The target was a DUF559 domain-containing protein from Candidatus Wolfebacteria, possibly a single domain of it, with the sequence: MFEVKVFFAEIKEKIQRRNELLPWQRLKLGKERESMVESALQKLKDECLIKDFLPTKNLSWADVIKGVDFFIVYVSKKYRKYRICRLNVTGRGWVELKKRQHPENQIIFVDLGETQESIKNKILRAIAAQENWKH

The starting design was a 68-residue minibinder with the sequence: MSKRIKLRPIEFLLKAKDGNEFFLVEDEDGNFFFIKGSPDKPFDATKEELSEFLDEFLDALLEKLNSQ

Computed backbone of the complex, before any changes:
């Protein structure tokens, strides 16, 4: 049986091991907003509100070309199937521009002082908005 | 016009229902990609191909999830 959490865990592990082999050449200074969102996503997964997620750091140019920071696998009640939310995390003032550049993405602003609960709610609203996007 | 990026295979990821196989690969700068490919072909691609492969990979992943 194919299980997305096993599949994503294997991808994350391979990326982690490669980064450990070349730590100073491959380590990026952490993007604090993305780390805060990743923690909130983990909580949503632990609460079974999403199926799983995959960070896109240097993956398939998703960060650069597609403007995606996370792929979120969730169960759509409207379509009664698994769907993927393409989530982009941004700083103050960039939400409108990124929405125009990537209309299929869900864009959230995260303040560096924001609570995990507030971020979780922003992610859930982004998933709800994704339900109105045809793809 | 577009430069082909040489890619190093890391791991097989999944086989789609149509038989296409997807791999996790890495360029020389440590960027990771998904590529549609075969173990008996060179792993290289243009930027445009890598962007398309990402969309195809996500579609293949969703097909696999939704068929079980």
């Amino acid at each position: 049986m194919f299980e997305v959490k096993v599949f994503f865990a294997e991808i994350k592990e391979k990326i982690q091991r490669r980064n450990e082999l070349l730590p100073w050449q491959r380590l990026k200074l952490g993007k604090e907003r993305e780390s805060m969102v990743e923690s909130a996503l983990q909580k949503l997964k632990d609460e079974c509100l999403i199926k799983d997620f995959l960070p896109t750091k240097n993956l398939s140019w998703a960060d650069v070309i597609k403007g995606v920071d996370f792929f979120i696998v969730y169960v759509s009640k409207k379509y009664r199937k698994y769907r993927i939310c393409r989530l982009n995390v941004t700083g103050r003032g960039w939400v409108e521009l990124k929405k125009r550049q990537h209309p299929e993405n869900q864009i959230i602003f995260v303040d560096l002082g924001e609570t995990q609960e507030s971020i979780k709610n922003k992610i859930l609203r982004a998933i709800a908005a994704q339900e109105n996007w045809k793809h | 016009m577009s430069k082909r990026i040489k890619l190093r295979p890391i791991e097989f990821l999944l086989k789609a229902k149509d038989g296409n196989e997807f791999f996790l690969v890495e360029d020389e700068d440590g960027n990771f990609f998904f590529i549609k490919g075969s173990p008996d072909k060179p792993f290289d691609a243009t930027k445009e191909e890598l962007s398309e492969f990402l969309d195809e990979f996500l579609d293949a992943l969703l097909e696999k999830l939704n068929s079980q």

The site combined a hydrophobic surface (target Phe2, Val4, Phe7, Phe8, Ile11, Phe71 and Ile84), a loop around target Trp61, and charged residues such as target Glu10, Lys14, Lys66 and Arg86. The binder met it with three strands and a helix. All structures and outcomes were computed, and no binding was measured. Each trial changed the best binder so far, called the parent sequence, and was compared with it.

The first trial changed Phe57 to His in the helix, giving a design expected to be a weaker binder. Phe57 had rested against target Phe7, whereas the variant could not be placed reliably on the target. The smaller, more polar ring was probably a poorer partner for that phenylalanine.

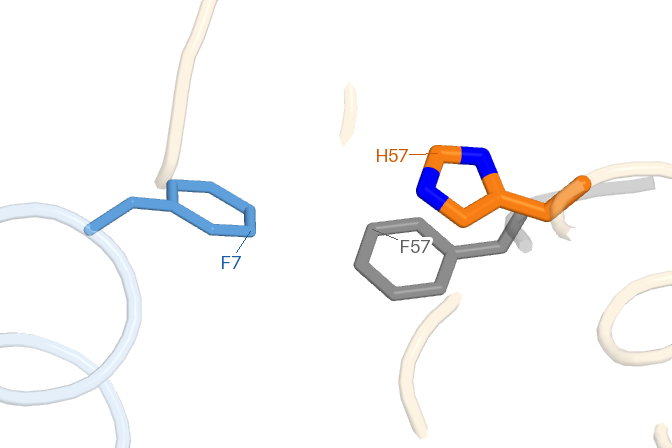
Phe57 to His beside target Phe7, with the variant laid onto the parent's pose; in close-ups the old side chain is gray, the new one orange and target residues blue. The close-ups each come from a single predicted structure, whose polar contacts are dashed; a bond that most other predictions lack is treated as absent in the text.

Changing Leu14 to Met and Lys64 to Leu left the expected binding about the same. In the first strand, Met14 only grazed target Phe7, which the leucine had contacted, while in the helix Leu64 lay against target Phe2 as the lysine had. Neither found a new partner, and the parent sequence was retained.

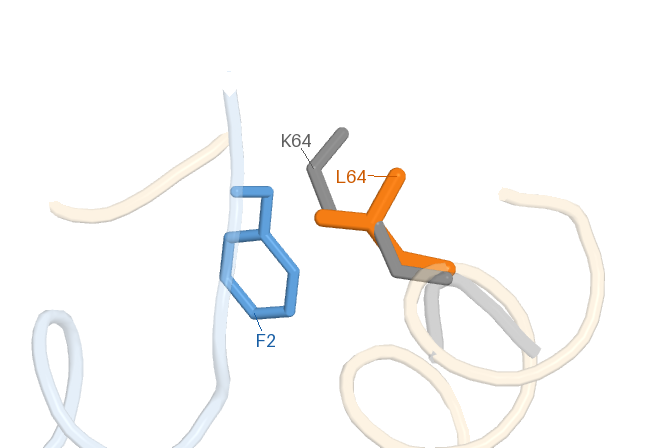
Lys64 to Leu beside target Phe2.

The next trial combined Glu11 to Lys, Lys15 to Glu, Glu52 to Lys and Leu54 to Ser, and was expected to be neither a stronger nor a weaker binder. Glu11 had sat between target Glu10 and Lys14, Leu54 had touched target Ala62 and Phe71, and the other two had no lasting target contact. The variant's pose was uncertain, so contacts could not explain the tie, and it was not adopted.

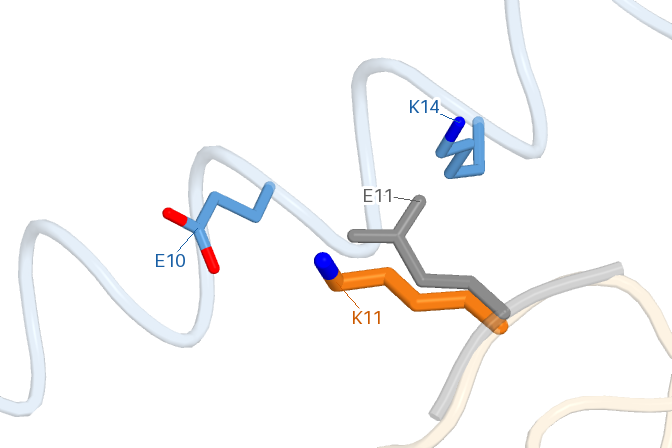
Glu11 to Lys near target Glu10 and Lys14.

With Leu54 to Ser alone, a weaker binder was expected. No dependable pose emerged, but a small polar serine presumably could not replace the helix leucine's hydrophobic contact with target Ala62 and Phe71.

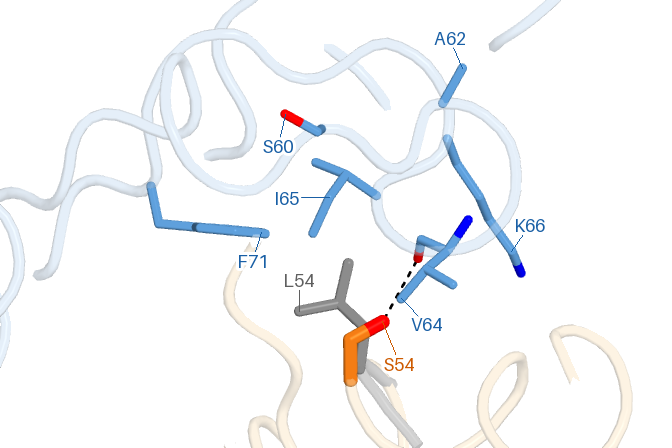
Leu54 to Ser among target Ala62, Ile65, Lys66 and Phe71.

Glu26 to Gly, Phe33 to Ile, Ser51 to Asn and Leu58 to Lys together yielded what was expected to be a weaker binder. In the parent sequence, Glu26 formed salt bridges with target Arg18 and Arg26, Phe33 lay on target Ser60 and Trp61, Ser51 hydrogen-bonded to target Lys66, and Leu58 touched target Phe71 and Ile84. A charge in that last hydrophobic spot may have been costly, but the pose was unresolved and no change was isolated.

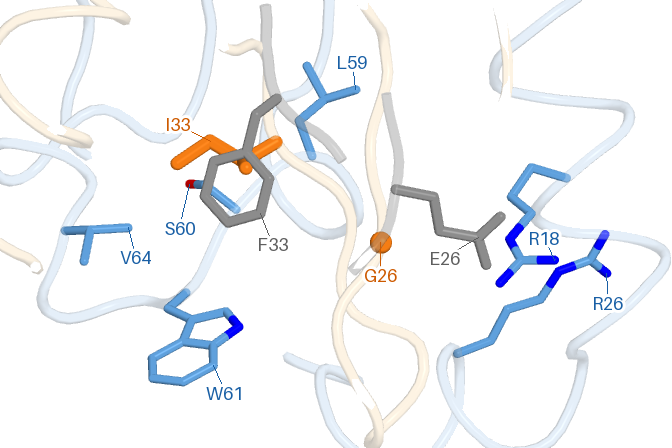
Phe33 to Ile and Glu26 to Gly, with target Arg18, Arg26, Ser60 and Trp61.

Glu11 to Lys, made by itself, was expected to produce a stronger binder. The glutamate had paired with target Lys14 but also lay near the like charge of target Glu10. The lysine touched both and formed a salt bridge with Glu10, suggesting that relief of the acidic repulsion outweighed the lost pairing. This variant became the parent sequence. In the earlier combination, its benefit may have offset the cost of Ser54.

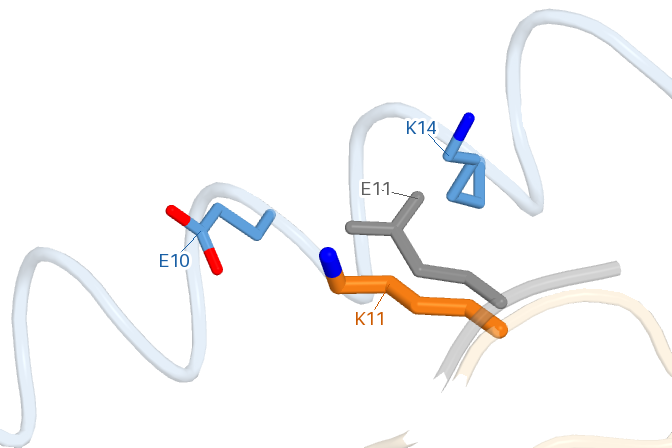
Glu11 to Lys with target Glu10 and Lys14.

After Lys47 to Tyr and Gln68 to Phe, the design was expected to be a weaker binder. Lys47 had only brushed target Val64, while the terminal Gln68 lay against target Phe2 and hydrogen-bonded to its backbone. A phenylalanine side chain cannot make such a bond, although without a trustworthy pose the cause remained open.

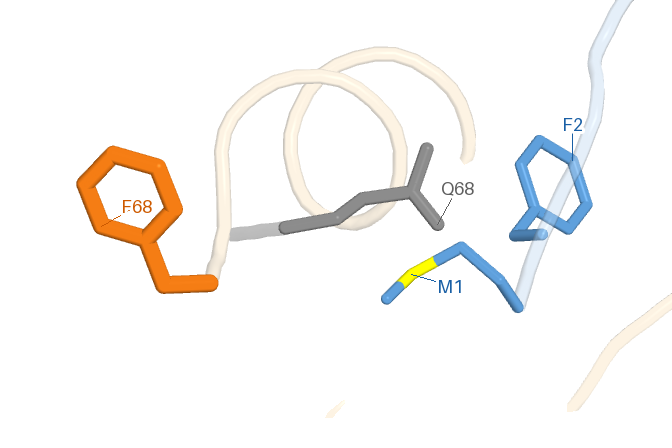
Gln68 to Phe near target Met1 and Phe2.

A trial of Phe32 to Lys with Leu61 to Phe gave a design expected to be a stronger binder. In the helix, Phe61 kept the leucine's contacts with target Phe2, Phe7 and Phe8 and also reached target Val4, Val73 and Ile84, apparently filling the pocket more completely. In the third strand, Lys32 still touched target Ile15, but gave up packing with target Arg18 and Asn58 and put a like charge near the arginine. Binder Glu26 also lost its salt bridge to that arginine. The contacts pointed to Phe61 without proving it, and both changes were carried forward.

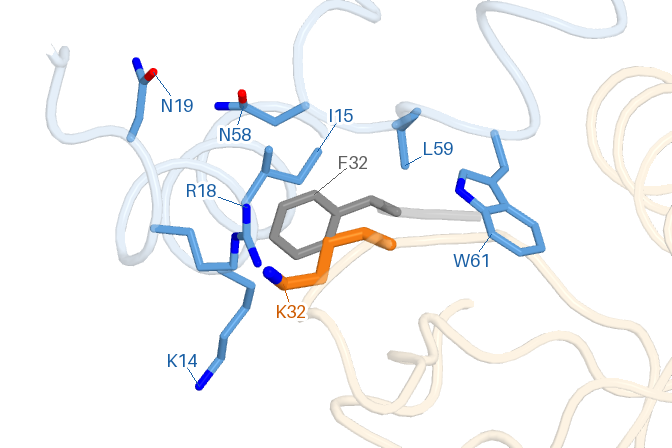
Phe32 to Lys among target Lys14, Ile15, Arg18 and Asn58.

Returning Lys32 to Phe while changing Asn20 to Arg was expected to make a weaker binder. Phe32 regained its packing with target Arg18 and Asn58 and made backbone hydrogen bonds with target Asn58 and Ser60, and the salt bridge from binder Glu26 to Arg18 returned. However, binder Asn31 lost its hydrogen bond to target Ser60. Position 20 had no persistent target contact in either form, and the contacts offered no clear explanation.

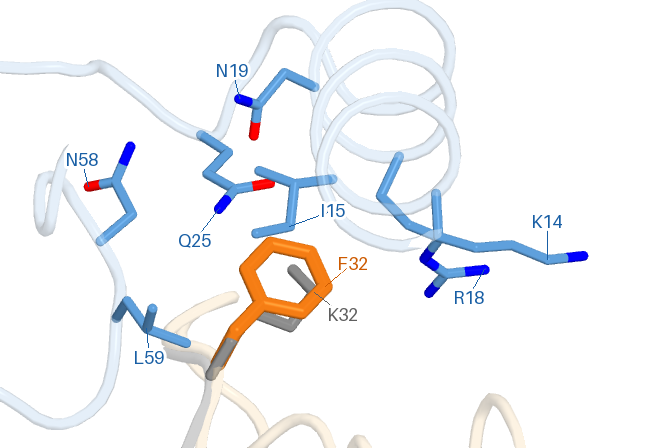
Lys32 to Phe near target Ile15, Arg18, Asn58 and Leu59.

The pairing of Leu24 to Glu and Lys32 to Leu was expected to be a much weaker binder. Glu24, in the second strand, added a salt bridge to the leucine's contact with target Lys14, and Leu32 exchanged target Ile15 for Arg18. Meanwhile, binder Ile10 and Lys11 stopped packing against target Lys14, and binder Leu13 left target Ile11. The new salt bridge seemingly could not compensate for a loosened first strand.

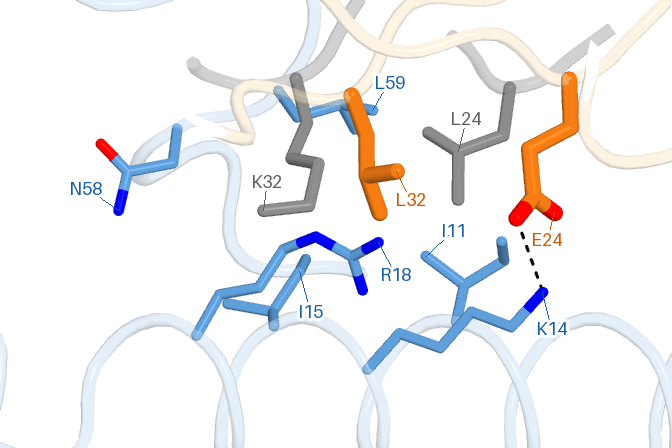
Lys32 to Leu and Leu24 to Glu, with target Ile11, Lys14, Ile15 and Arg18.

Ser51 to Ala made no clear difference to the expected binding. This helix position traded a hydrogen bond with target Lys66 for contact with target Val64, and binder Lys47 gained a salt bridge to target Asp63. Gains and losses appeared to balance, and the serine stayed.

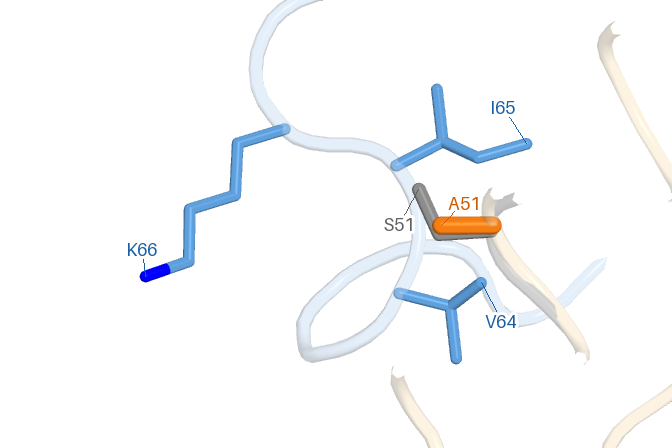
Ser51 to Ala beside target Val64, Ile65 and Lys66.

When Phe34 was changed to Leu, a much weaker binder was expected. From the third strand, the ring had reached target Ile11 and Leu59, whereas leucine held no stable contact with the target. Binder Lys11 also lost its salt bridge to target Glu10, suggesting that the ring helped seat the neighbouring strand as well.

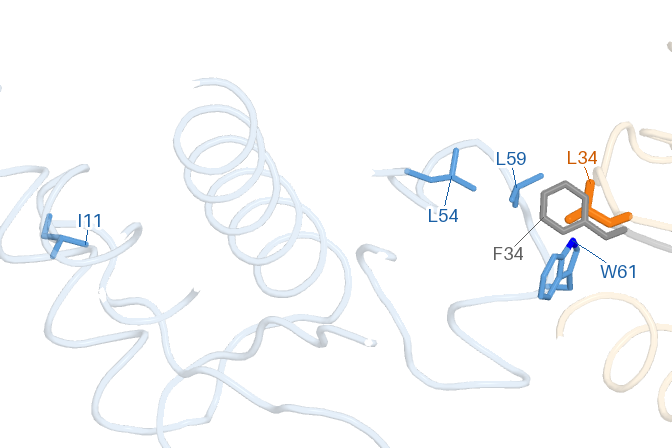
Phe34 to Leu near target Ile11, Leu59 and Trp61.

Asn31 to Tyr, Phe33 to Tyr, Ser51 to Asp and Asn66 to Leu made a design expected to be a far weaker binder. The original residues had hydrogen-bonded to target Ser60 (from Asn31), Lys66 (from Ser51) and the Tyr82 backbone (from Asn66), while Phe33 lay on target Trp61. Disturbing these polar contacts together may explain the decline, but the variant had no reliable pose in which to check this.

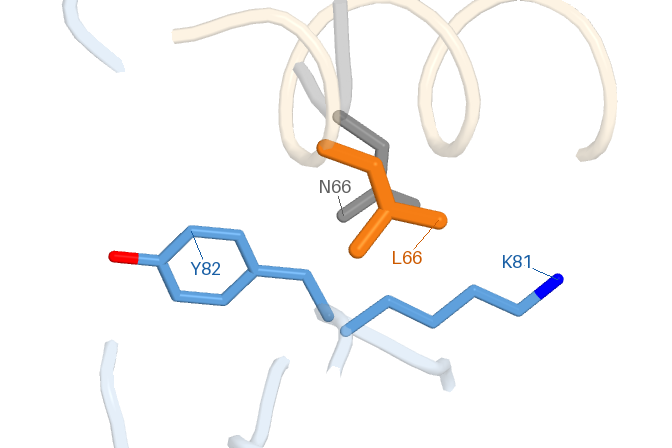
Asn66 to Leu near target Lys81 and Tyr82, with the variant laid onto the parent's pose.

Lys11 to Leu, Phe33 to Met, Leu54 to Met and Leu58 to Phe made a design expected to be a stronger binder. Leu11 gave up the salt bridge but touched target Glu10 and Ile11, and like lysine it avoided the original acidic repulsion. Met33 extended from target Trp61 to Ser60 and Val64. Met54 kept target Phe71 and exchanged target Lys66 for Ile65, while Phe58 retained target Phe71 and Ile84. Better hydrophobic fit was a plausible cause, though no single change could be credited. All four entered the parent sequence.

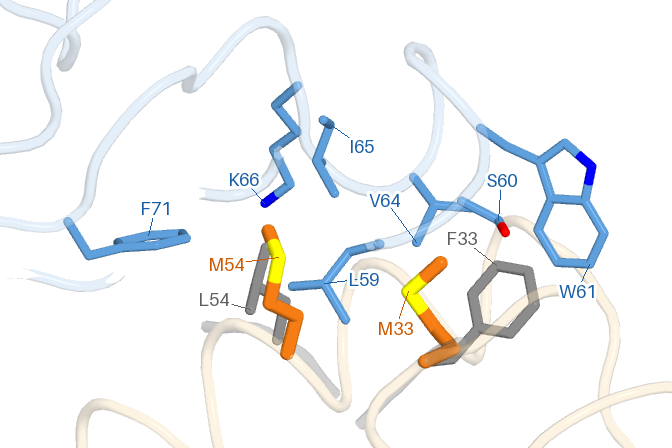
Leu54 to Met and Phe33 to Met, with target Trp61, Val64, Ile65 and Phe71.

The reversal of Phe61 to Leu was expected to give a much weaker binder. Leucine still touched target Phe2, Phe7 and Phe8 but fell short of target Val4, Val73 and Ile84, and new hydrogen bonds to target Trp61 did not compensate. This isolated the value of the ring and supported the inference that the pocket needed its bulk.

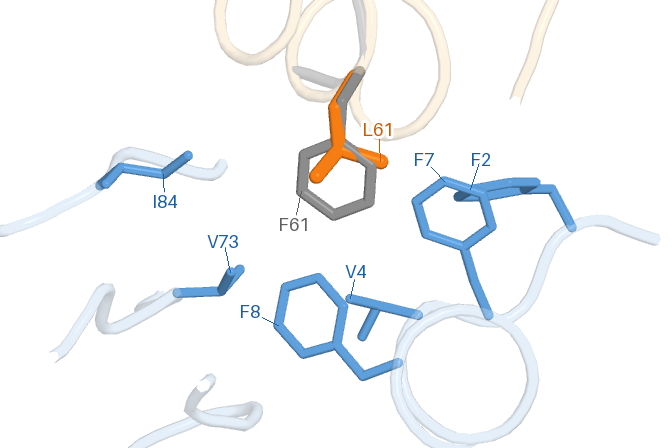
Phe61 to Leu among target Phe2, Val4, Phe7, Phe8, Val73 and Ile84.

A far weaker binder was expected from Asp27 to Lys, Leu50 to Lys, Phe61 to Leu and Leu62 to Lys. Asp27 had touched target Trp61, Leu50 target Val64, and Leu62 target Tyr82, Arg83 and Ile84. The pose was indeterminate. Lysines seemed ill suited to these largely nonpolar contacts, but losing Phe61 could have accounted for the result alone.

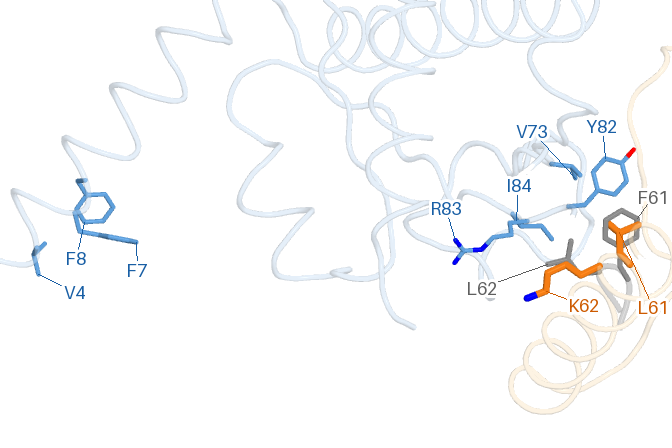
Phe61 to Leu and Leu62 to Lys, with target Phe7, Phe8, Tyr82, Arg83 and Ile84.

Ser51 to Ala, tried in the newer parent sequence, was expected to yield a stronger binder and was kept. Here the serine had touched target Val64 and hydrogen-bonded to its backbone, whereas alanine lay against target Val64 and Lys66. Its small, helix-favoring side chain may have suited the surroundings now formed by binder Met33 and Met54. Since the same change had been neutral earlier, its value evidently depended on context.

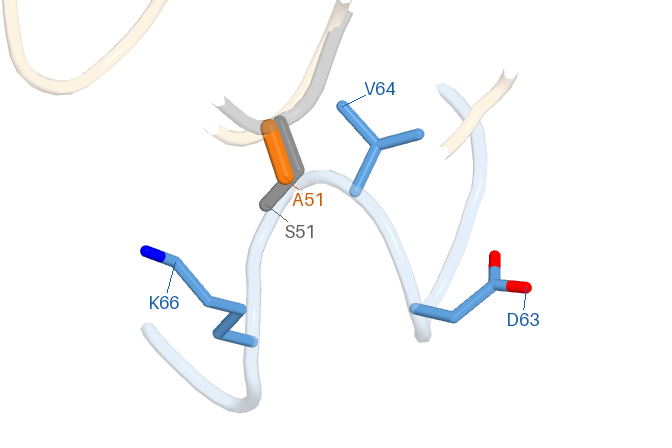
Ser51 to Ala beside target Asp63, Val64 and Lys66.

With Leu13 to Val in the first strand, the design was expected to be a much weaker binder. Valine still touched target Phe7 and Ile11, but binder Phe34 lost target Leu59 and binder Lys47 lost its salt bridge to target Asp63. The shorter side chain may have shifted the binder's seating, although its own contacts did not explain so large a decline.

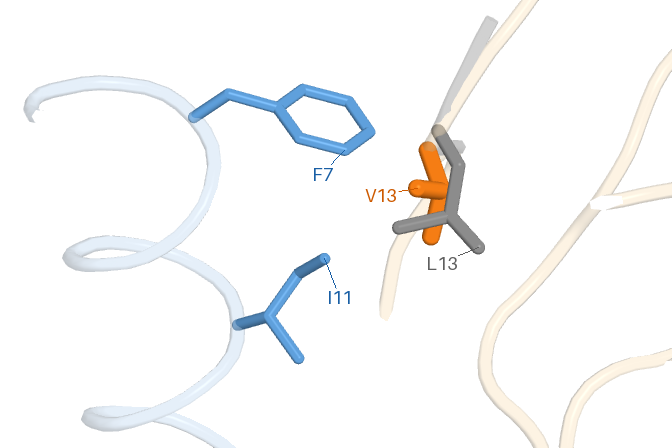
Leu13 to Val beside target Phe7 and Ile11.

Changing Asn31 to Arg in the third strand gave a design expected to be a weaker binder. Arginine kept contact with target Trp61 and reached target Trp24, but forfeited the hydrogen bond to target Ser60. Binder Lys32 and Phe34 also lost target Lys14 and Ile11, respectively, suggesting that the short asparagine had helped position the strand.

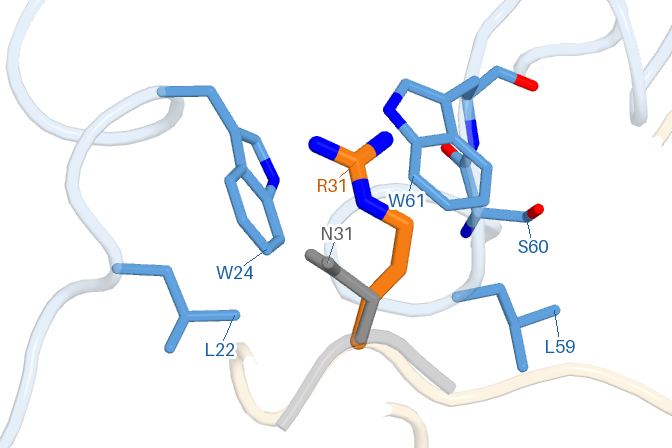
Asn31 to Arg near target Trp24, Ser60 and Trp61.

The best design overall carried Leu11, Lys32, Met33, Ala51, Met54, Phe58 and Phe61. It had a confidently predicted interface and was expected to be a far stronger binder than the starting design. Its sequence was: MSKRIKLRPILFLLKAKDGNEFFLVEDEDGNKMFIKGSPDKPFDATKEELAEFMDEFFDAFLEKLNSQ

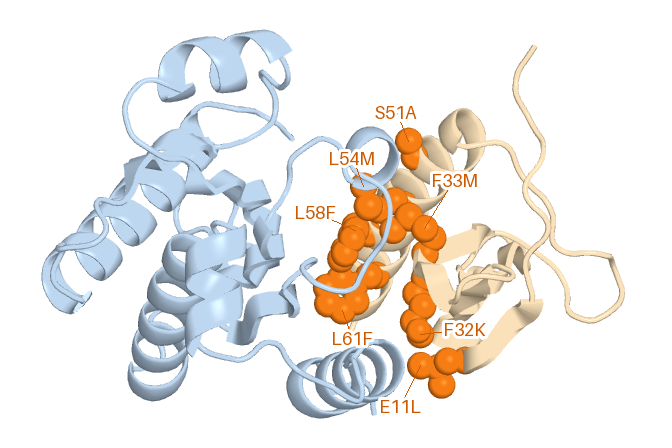
The final complex, with the target pale blue, the binder pale orange and side chains that differ from the start as orange spheres.

The predictions favored a binder that filled this target's hydrophobic surface with sufficiently large side chains. The clearest preferences were for binder Phe61 in the pocket of target Phe2, Val4, Phe7, Phe8, Val73 and Ile84, Phe34 against target Ile11 and Leu59, and Leu13 against target Phe7 and Ile11. They also favored Phe57 beside target Phe7 and a substantial nonpolar residue at binder position 54 against target Phe71. Met33 and Phe58 were supported only as part of a group, and Ala51 only after that group was present.

At the margins, the predictions favored Asn31 bonded to target Ser60, and lysine or leucine at binder position 11 near target Glu10. The salt bridges from binder Asp55 to target Lys66 and Arg86 persisted untested, and the hydrogen bonds from binder Asn66 and Gln68 were never probed singly. The predictions argued against an acid at position 11, against shrinking the hydrophobic anchors or making them polar, and against pursuing a new salt bridge at the expense of existing packing.